Engineer: The target is a Fusobacterium DUF4241 domain-containing protein: MLVGKIEIKDELIIGDPCYDLDSLELGRIKDVVPGIYNCSIEYSKEKRVSMIEIKHENILKKASDIYTVENEFWIAVDSGQVGFFDFTFYKNYSDNQKNREREIIYNEICNKTLSRDKYGMNSKYFVSSSGYGDGEYDVCIVRNSDRKVIGILIEFIKEAGDDE

The starting nanobody, numbered sequentially like the target, is: QVQLQESGGGLVQAGDSLRLSCAASGRTSSIYAMGWFRQAPGKEREFVAGIVLSRGSTHYADFVKGRFTISRDNVKNTVYLQMNSLKPEDTAVYYCAAGTTGVGVRSDKYVDYWGQGTQVTVSS

The two are predicted to dock like this:
Amino acid sequence: MLVGKIEIKDELIIGDPCYDLDSLELGRIKDVVPGIYNCSIEYSKEKRVSMIEIKHENILKKASDIYTVENEFWIAVDSGQVGFFDFTFYKNYSDNQKNREREIIYNEICNKTLSRDKYGMNSKYFVSSSGYGDGEYDVCIVRNSDRKVIGILIEFIKEAGDDE
Amino acid sequence: QVQLQESGGGLVQAGDSLRLSCAASGRTSSIYAMGWFRQAPGKEREFVAGIVLSRGSTHYADFVKGRFTISRDNVKNTVYLQMNSLKPEDTAVYYCAAGTTGVGVRSDKYVDYWGQGTQVTVSS
Repeated sequence: MLVGKIEIKDELIIGDPCYDLDSLELGRIKDVVPGIYNCSIEYSKEKRVSMIEIKHENILKKASDIYTVENEFWIAVDSGQVGFFDFTFYKNYSDNQKNREREIIYNEICNKTLSRDKYGMNSKYFVSSSGYGDGEYDVCIVRNSDRKVIGILIEFIKEAGDDE
Repeated sequence: QVQLQESGGGLVQAGDSLRLSCAASGRTSSIYAMGWFRQAPGKEREFVAGIVLSRGSTHYADFVKGRFTISRDNVKNTVYLQMNSLKPEDTAVYYCAAGTTGVGVRSDKYVDYWGQGTQVTVSS
């Protein structure tokens, strides 16, 4: 289900917003194609978030485009949520100096991921609850022919059935 | 400035076990995850197993099928790969890998430091 758009100006952060940028628990993707990314979410039968995805708005413009999909890394989740963030936004959010603005933004994100829809977003981030909560999750990366990142998918819950 | 030194490779027969070690030295506090990759002749280097040092959580390639176990000793700054039920197709140079970002090192694109490799040869 398409739920909105984010803009990635330069670099991308993937992870749980409970971590500060100077911690070792965040993924930082430097080889992302800048631009507008379409954000999608899927839910399990139990109404938990089963998958989130971002895709560059131009990913399927040409049928001849060649791209790869690989499970490239995993990330840790300690506050039951994970998202995609514009790097400049996350850097300002994460500033090592303690301030109330970080706490306010973090609480706003938590309120959205604990809501009925189980996600929150604006033009700078897309964050969801992480399926059954804390843990580690595989991250699949879509790359174009120049090996630049044009899409990212995180599956929290694999539905049984059709794959058997 | 991290150095990784593998040891424990060698020639074994199919069905045997072998334990690889990788000792990290230098600025080891910057290492988030360590792991093992392997490269058979004429093939691409592929992920075998990884461990997140702070959490102890482990990740394995599908071909491992529970035959290999990765573990750590944070006092010695060392990770181990216990390889059981070895098959001829496990023959490869095994490389220790370390990453300093908050991702587990499944793809070699996220590896910041490599060891020089240790040969494992499994004869039938």

Analyst: All structures and binding effects here are computed, not measured.

Engineer: Binder Tyr32 rests against target Leu24 and Glu25, and binder Thr100 grazes Leu24. Does changing Tyr32 to Arg and Thr100 to Val leave binding unchanged?

Analyst: No, predicted binding goes down. The mutant has no reliable pose to show which change is responsible.

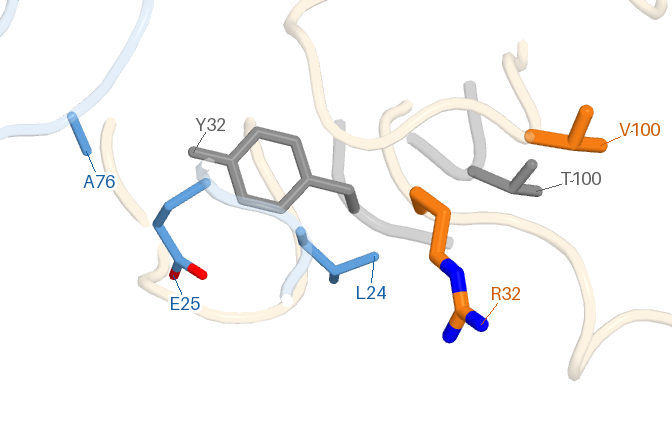
Tyr32 to Arg and Thr100 to Val near target Leu24 and Glu25, with old side chains gray, new ones orange and target residues blue. In every panel, a dashed line is a polar contact in that particular model; the discussion ignores those that don't recur across predictions.

Engineer: Binder Thr101 brushes target Leu24 and Leu26, while binder Ser107 pairs backbones with target Glu72. Does Thr101 to Met with Ser107 to Tyr make the association less stable?

Analyst: Yes, it is predicted to be less stable. The new contacts are uncertain, but tyrosine may crowd the backbone pairing.

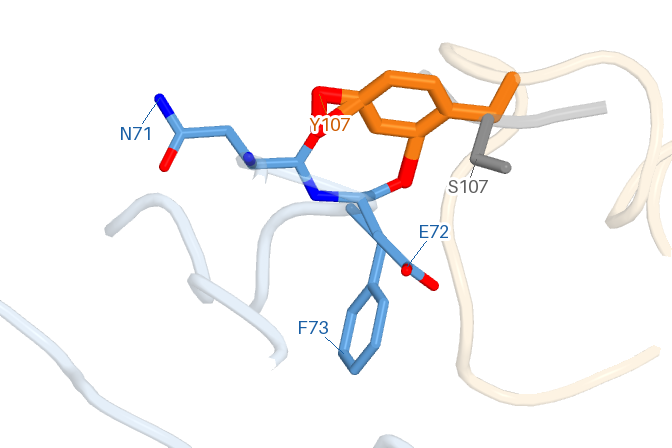
Ser107 to Tyr beside target Asn71, Glu72 and Phe73.

Engineer: Binder Arg106 touches target Asn71, Glu72 and Trp74 and salt-bridges Asp138. Binder Tyr110 meets target Ile29 and Phe73 and hydrogen-bonds to Glu72 and Arg143. With Arg106 to Trp and Tyr110 to Met, would the complex be more or less stable?

Analyst: Less stable, by prediction. No clear pose emerges, perhaps because both polar anchors are disrupted.

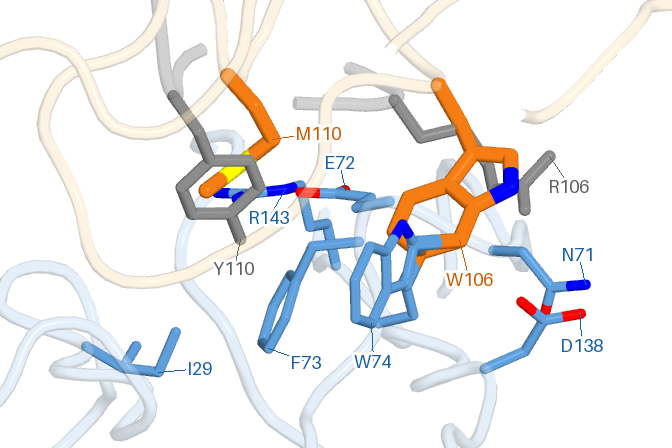
Arg106 to Trp and Tyr110 to Met among target Glu72, Trp74, Asp138 and Arg143.

Engineer: Next come Gly50 to Asp, where the binder skims target Trp74, and Arg106 to Ser, removing that same salt bridge. Which binds more tightly, the mutant or the reference, our best design so far?

Analyst: The reference, by a wide predicted margin. The mutant cannot be placed reliably; serine may be too short, and aspartate may fit poorly against the ring.

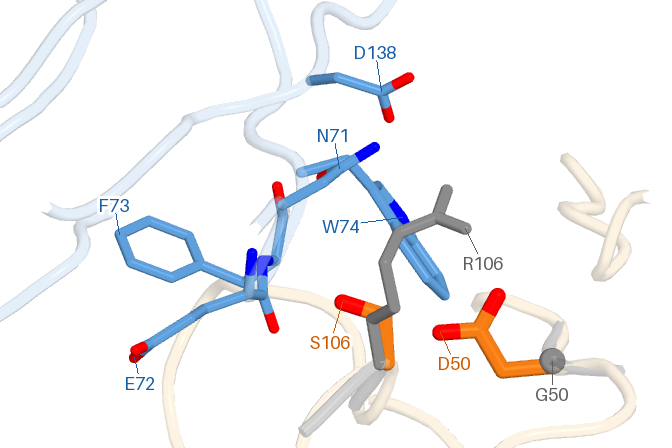
Arg106 to Ser and Gly50 to Asp, overlaid on the earlier pose near target Trp74 and Asp138.

Engineer: Binder His59 hydrogen-bonds to target Trp74 and Glu136, and binder Val103 leans on target Phe73. Would His59 to Gln with Val103 to Ile be expected to raise or lower binding?

Analyst: Raise it, most likely, so both enter the reference. Gln59 lies against target Trp74 and hydrogen-bonds to Asp138, while Ile103 reaches target Ile75 as well as Phe73. Either gain might outweigh losing binder Gly102's backbone bond to target Leu24 and binder Arg106's contact with target Glu72.

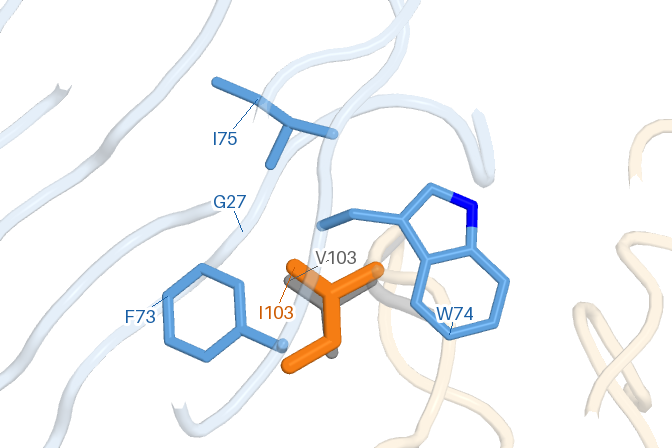
Val103 to Ile beside target Phe73 and Ile75.

Engineer: Binder Ile31 and Val105 only graze target Leu24 and Trp74, respectively. Does Ile31 to Thr with Val105 to Thr leave binding unchanged?

Analyst: No, computed binding drops. Both faint contacts persist, and Thr105 also brushes target Glu72, so the contacts don't explain the loss.

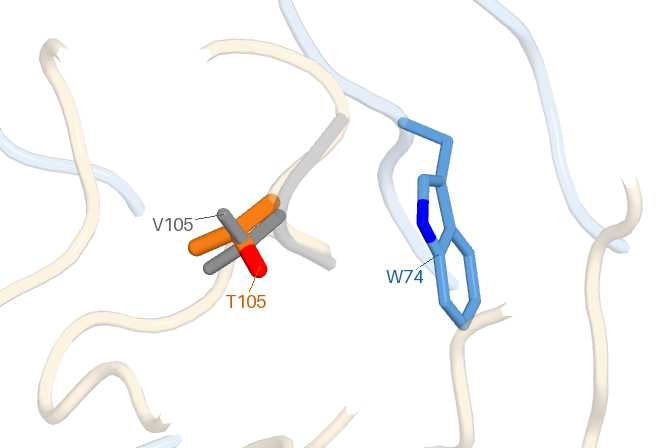
Val105 to Thr near target Trp74.

Engineer: Binder Val52 sits against target Trp74, and binder Gly102 bonds to target Leu26's backbone. Does Val52 to Phe with Gly102 to Thr destabilize the association?

Analyst: Yes, greatly, in a prediction that gives no dependable pose. Either larger residue could overfill a close fit.

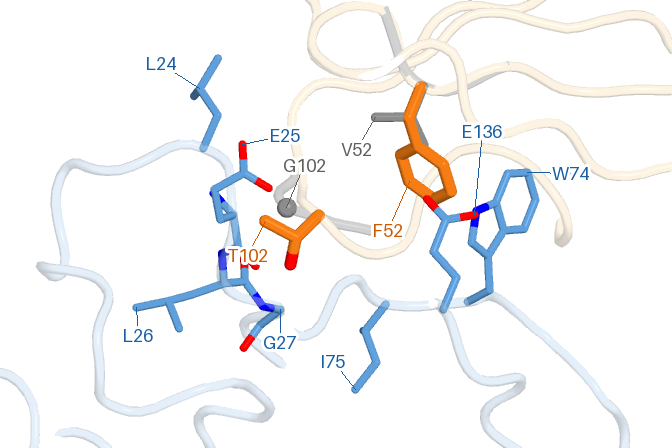
Gly102 to Thr and Val52 to Phe, overlaid on the earlier pose near target Leu26 and Trp74.

Engineer: Binder Ser107 and Tyr110 both hold target Glu72, with the tyrosine also meeting Phe73 and Arg143. Would Ser107 to Asn and Tyr110 to Trp make the complex more or less stable?

Analyst: Far less stable, as modelled. The geometry is unresolved, but tryptophan is bulkier and lacks tyrosine's hydroxyl, which may matter.

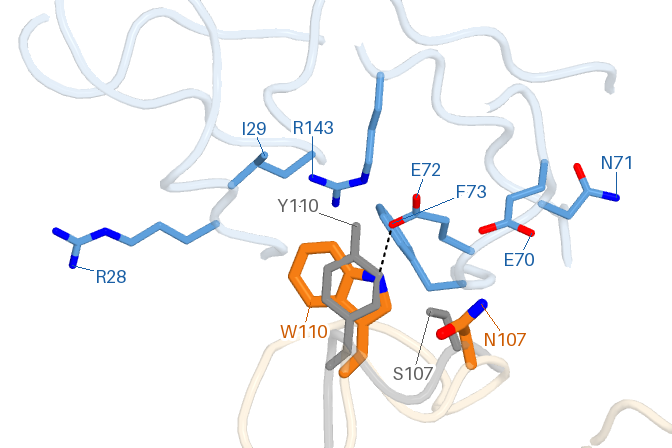
Tyr110 to Trp and Ser107 to Asn around target Glu72, Phe73 and Arg143.

Engineer: Take Ile51 to Val, at the fringe of target Trp74, with Gly102 to Leu, at the backbone bond to target Leu26. Does the mutant or the reference bind more tightly?

Analyst: The reference is predicted to, by far. No trustworthy pose appears, though a second loss involving Gly102 suggests this loop needs glycine's smallness or flexibility.

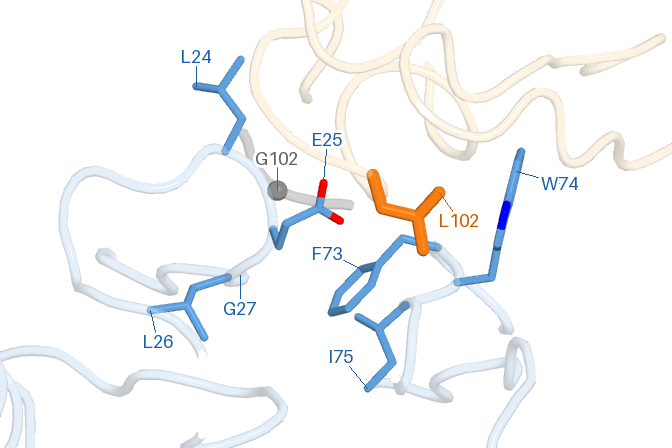
Gly102 to Leu, overlaid on the earlier pose near target Leu24 and Leu26.

Engineer: Binder Gly50 skims target Trp74, and binder Tyr110 engages target Glu72, Phe73 and Arg143. Would Gly50 to Ile with Tyr110 to Trp raise or lower binding?

Analyst: It is expected to fall sharply. The contacts can't be assigned, but added bulk at either site could obstruct the approach.

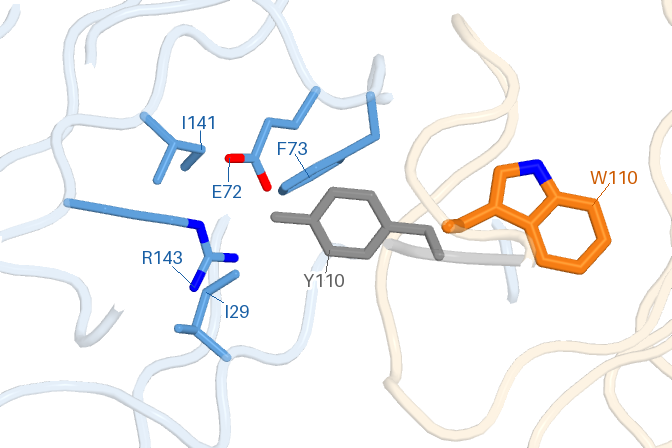
Tyr110 to Trp among target Ile29, Glu72, Phe73 and Arg143.

Engineer: Binder Arg106 now rests on target Asn71 and Trp74, and binder Lys109 lies by the like-charged target Arg143 and Arg147, salt-bridging Glu70. Does Arg106 to Lys with Lys109 to Tyr leave binding unchanged?

Analyst: No, predicted binding goes up, and both are kept. Lys106 runs along target Asn71 through Trp74, hydrogen-bonding to Asn71 and the Glu72 backbone. Tyr109 lies against both target arginines, and binder Gly102 regains its bond to target Leu24. Closer strand pairing or relieved repulsion could explain the gain.

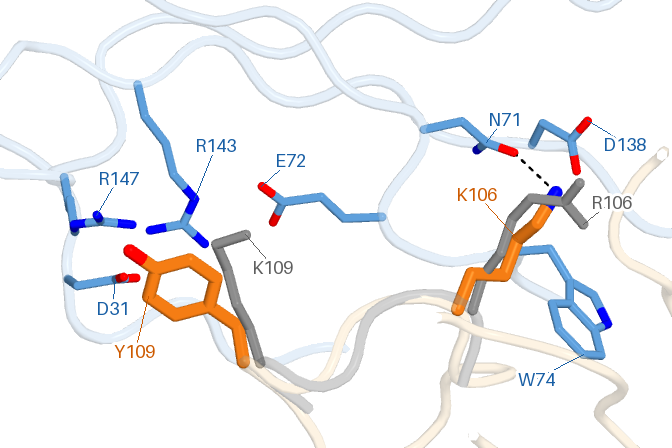
Arg106 to Lys and Lys109 to Tyr near target Asn71, Glu72, Arg143 and Arg147.

Engineer: Binder Ser57 hydrogen-bonds to target Glu136, and binder Tyr110 contacts target Ile29, Glu72, Phe73 and Arg143. Does Ser57 to Thr with Tyr110 to Ile make the association less stable?

Analyst: Yes, computed stability falls steeply, with no credible pose. Methionine, tryptophan and isoleucine all lack Tyr110's phenol, a plausible common cause, though none appears alone.

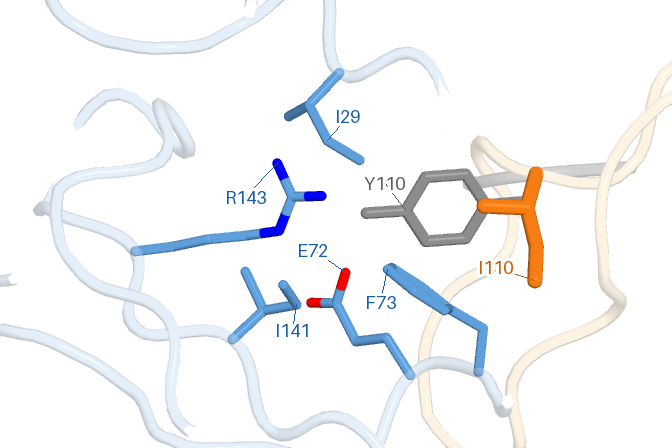
Tyr110 to Ile, overlaid on the earlier pose near target Glu72, Phe73 and Arg143.

Engineer: Binder Gln59 contacts target Trp74 and Asp138, and binder Ile103 covers target Phe73 and Ile75. With Gln59 to Met and Ile103 to Ser, is the complex more or less stable?

Analyst: Much less stable, the prediction says. Placement is uncertain, but the pair probably sacrifices both a hydrogen bond and hydrophobic contact.

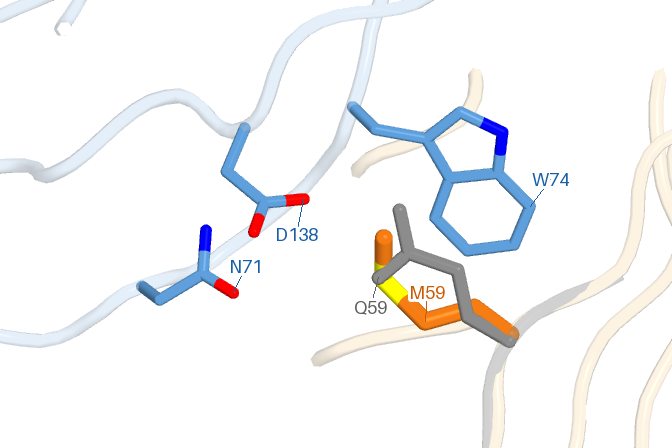
Gln59 to Met, overlaid on the earlier pose near target Trp74 and Asp138.

Engineer: Binder Thr100 brushes target Leu24, and binder Gly102 bonds to the target backbone at Leu24 and Leu26. Which binds more tightly, the reference or Thr100 to Ile with Gly102 to Thr?

Analyst: The reference, by a large computed margin. The mutant finds no convincing pose, again suggesting little room for a side chain at 102.

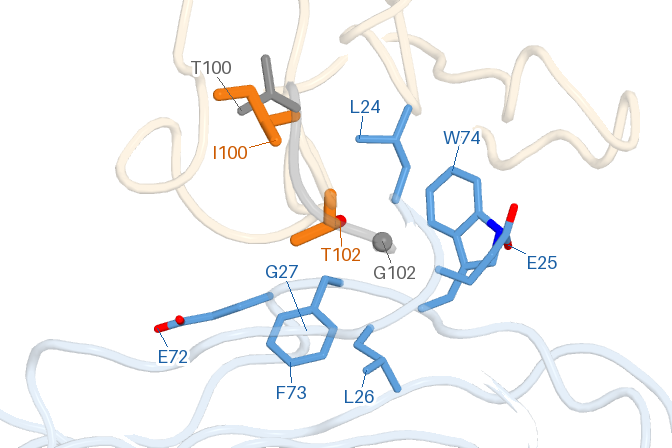
Gly102 to Thr and Thr100 to Ile, overlaid on the earlier pose near target Leu24 and Leu26.

Engineer: Binder Tyr32 touches target Leu24 and hydrogen-bonds to Glu25, while binder Tyr109 meets target Arg143 and Arg147. Would Tyr32 to Arg with Tyr109 to Glu be expected to raise or lower binding?

Analyst: Raise it, most likely, making this the reference. Arg32 touches only target Leu24. Glu109 still meets target Arg143 and salt-bridges Arg147, despite nearby Asp31. Binder Arg55 switches its salt bridge from target Asp78 to Glu136, and binder Gly102 loses its bond to target Leu26. Charge pairing at 109 may explain the gain, since Arg32 also appears in a losing mutant, but neither change is isolated.

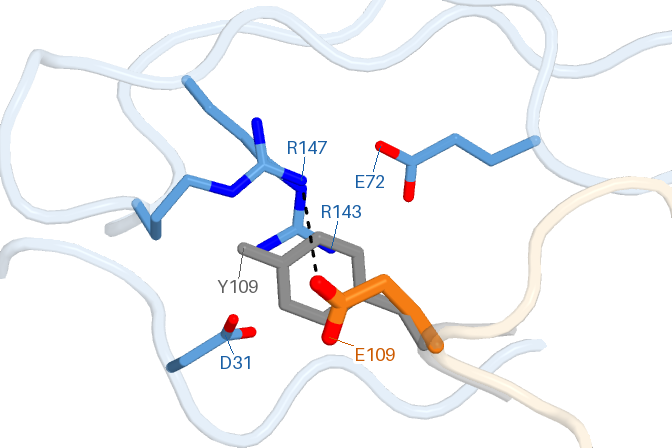
Tyr109 to Glu near target Asp31, Arg143 and Arg147.

Engineer: Binder Ile51 grazes target Trp74, and binder Gly104 pairs with its backbone. Does Ile51 to Pro with Gly104 to Trp leave binding unchanged?

Analyst: No, predicted binding drops heavily, leaving the pose undefined. Tryptophan may block the pairing, and proline may distort the binder's own strand.

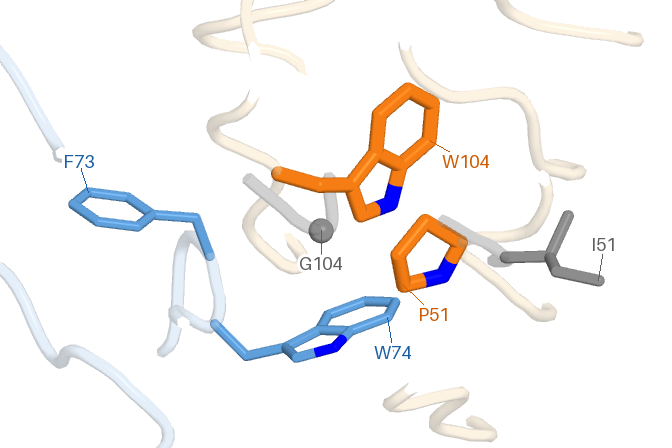
Gly104 to Trp and Ile51 to Pro, overlaid on the earlier pose near target Phe73 and Trp74.

Engineer: Which design is best overall?

Analyst: The one carrying Arg32, Gln59, Ile103, Lys106 and Glu109. Its predicted binding is far better than the start's, with moderate confidence in the interface: QVQLQESGGGLVQAGDSLRLSCAASGRTSSIRAMGWFRQAPGKEREFVAGIVLSRGSTQYADFVKGRFTISRDNVKNTVYLQMNSLKPEDTAVYYCAAGTTGIGVKSDEYVDYWGQGTQVTVSS

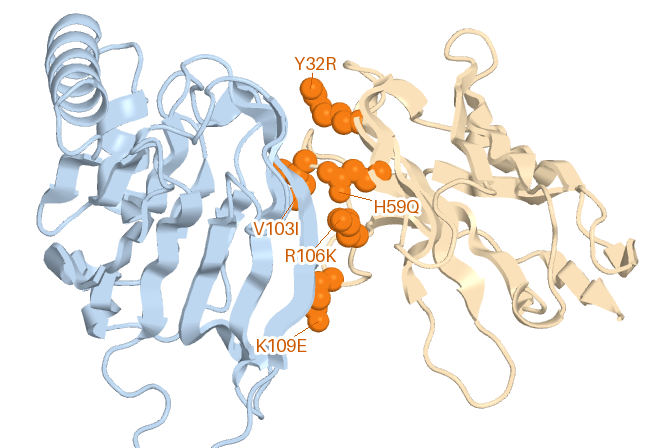
The final complex, with the target pale blue, the binder pale orange and changed side chains as orange spheres.

Engineer: What does this target want from a binder?

Analyst: The predictions favor a CDR3 loop that bonds backbone to backbone, through binder Gly102 to target Leu24, Gly104 to target Trp74, and Lys106 and Ser107 to target Glu72. They favor hydrophobic Ile103 on target Phe73, Tyr110's ring and hydroxyl at target Phe73 and Glu72, and complementary charges: Lys106 by target Asp138 and Glu109 by target Arg147. In CDR2, compact Val52 and polar Ser57 and Gln59 surround target Trp74, while Arg55 pairs with target Glu136.

They disfavor added bulk at binder positions 50, 52, 102, 104 and 107, replacing Tyr110, serine at 103, serine or tryptophan at 106, and positive charge at 109. Because the changes all come in pairs, each single-position preference remains an inference.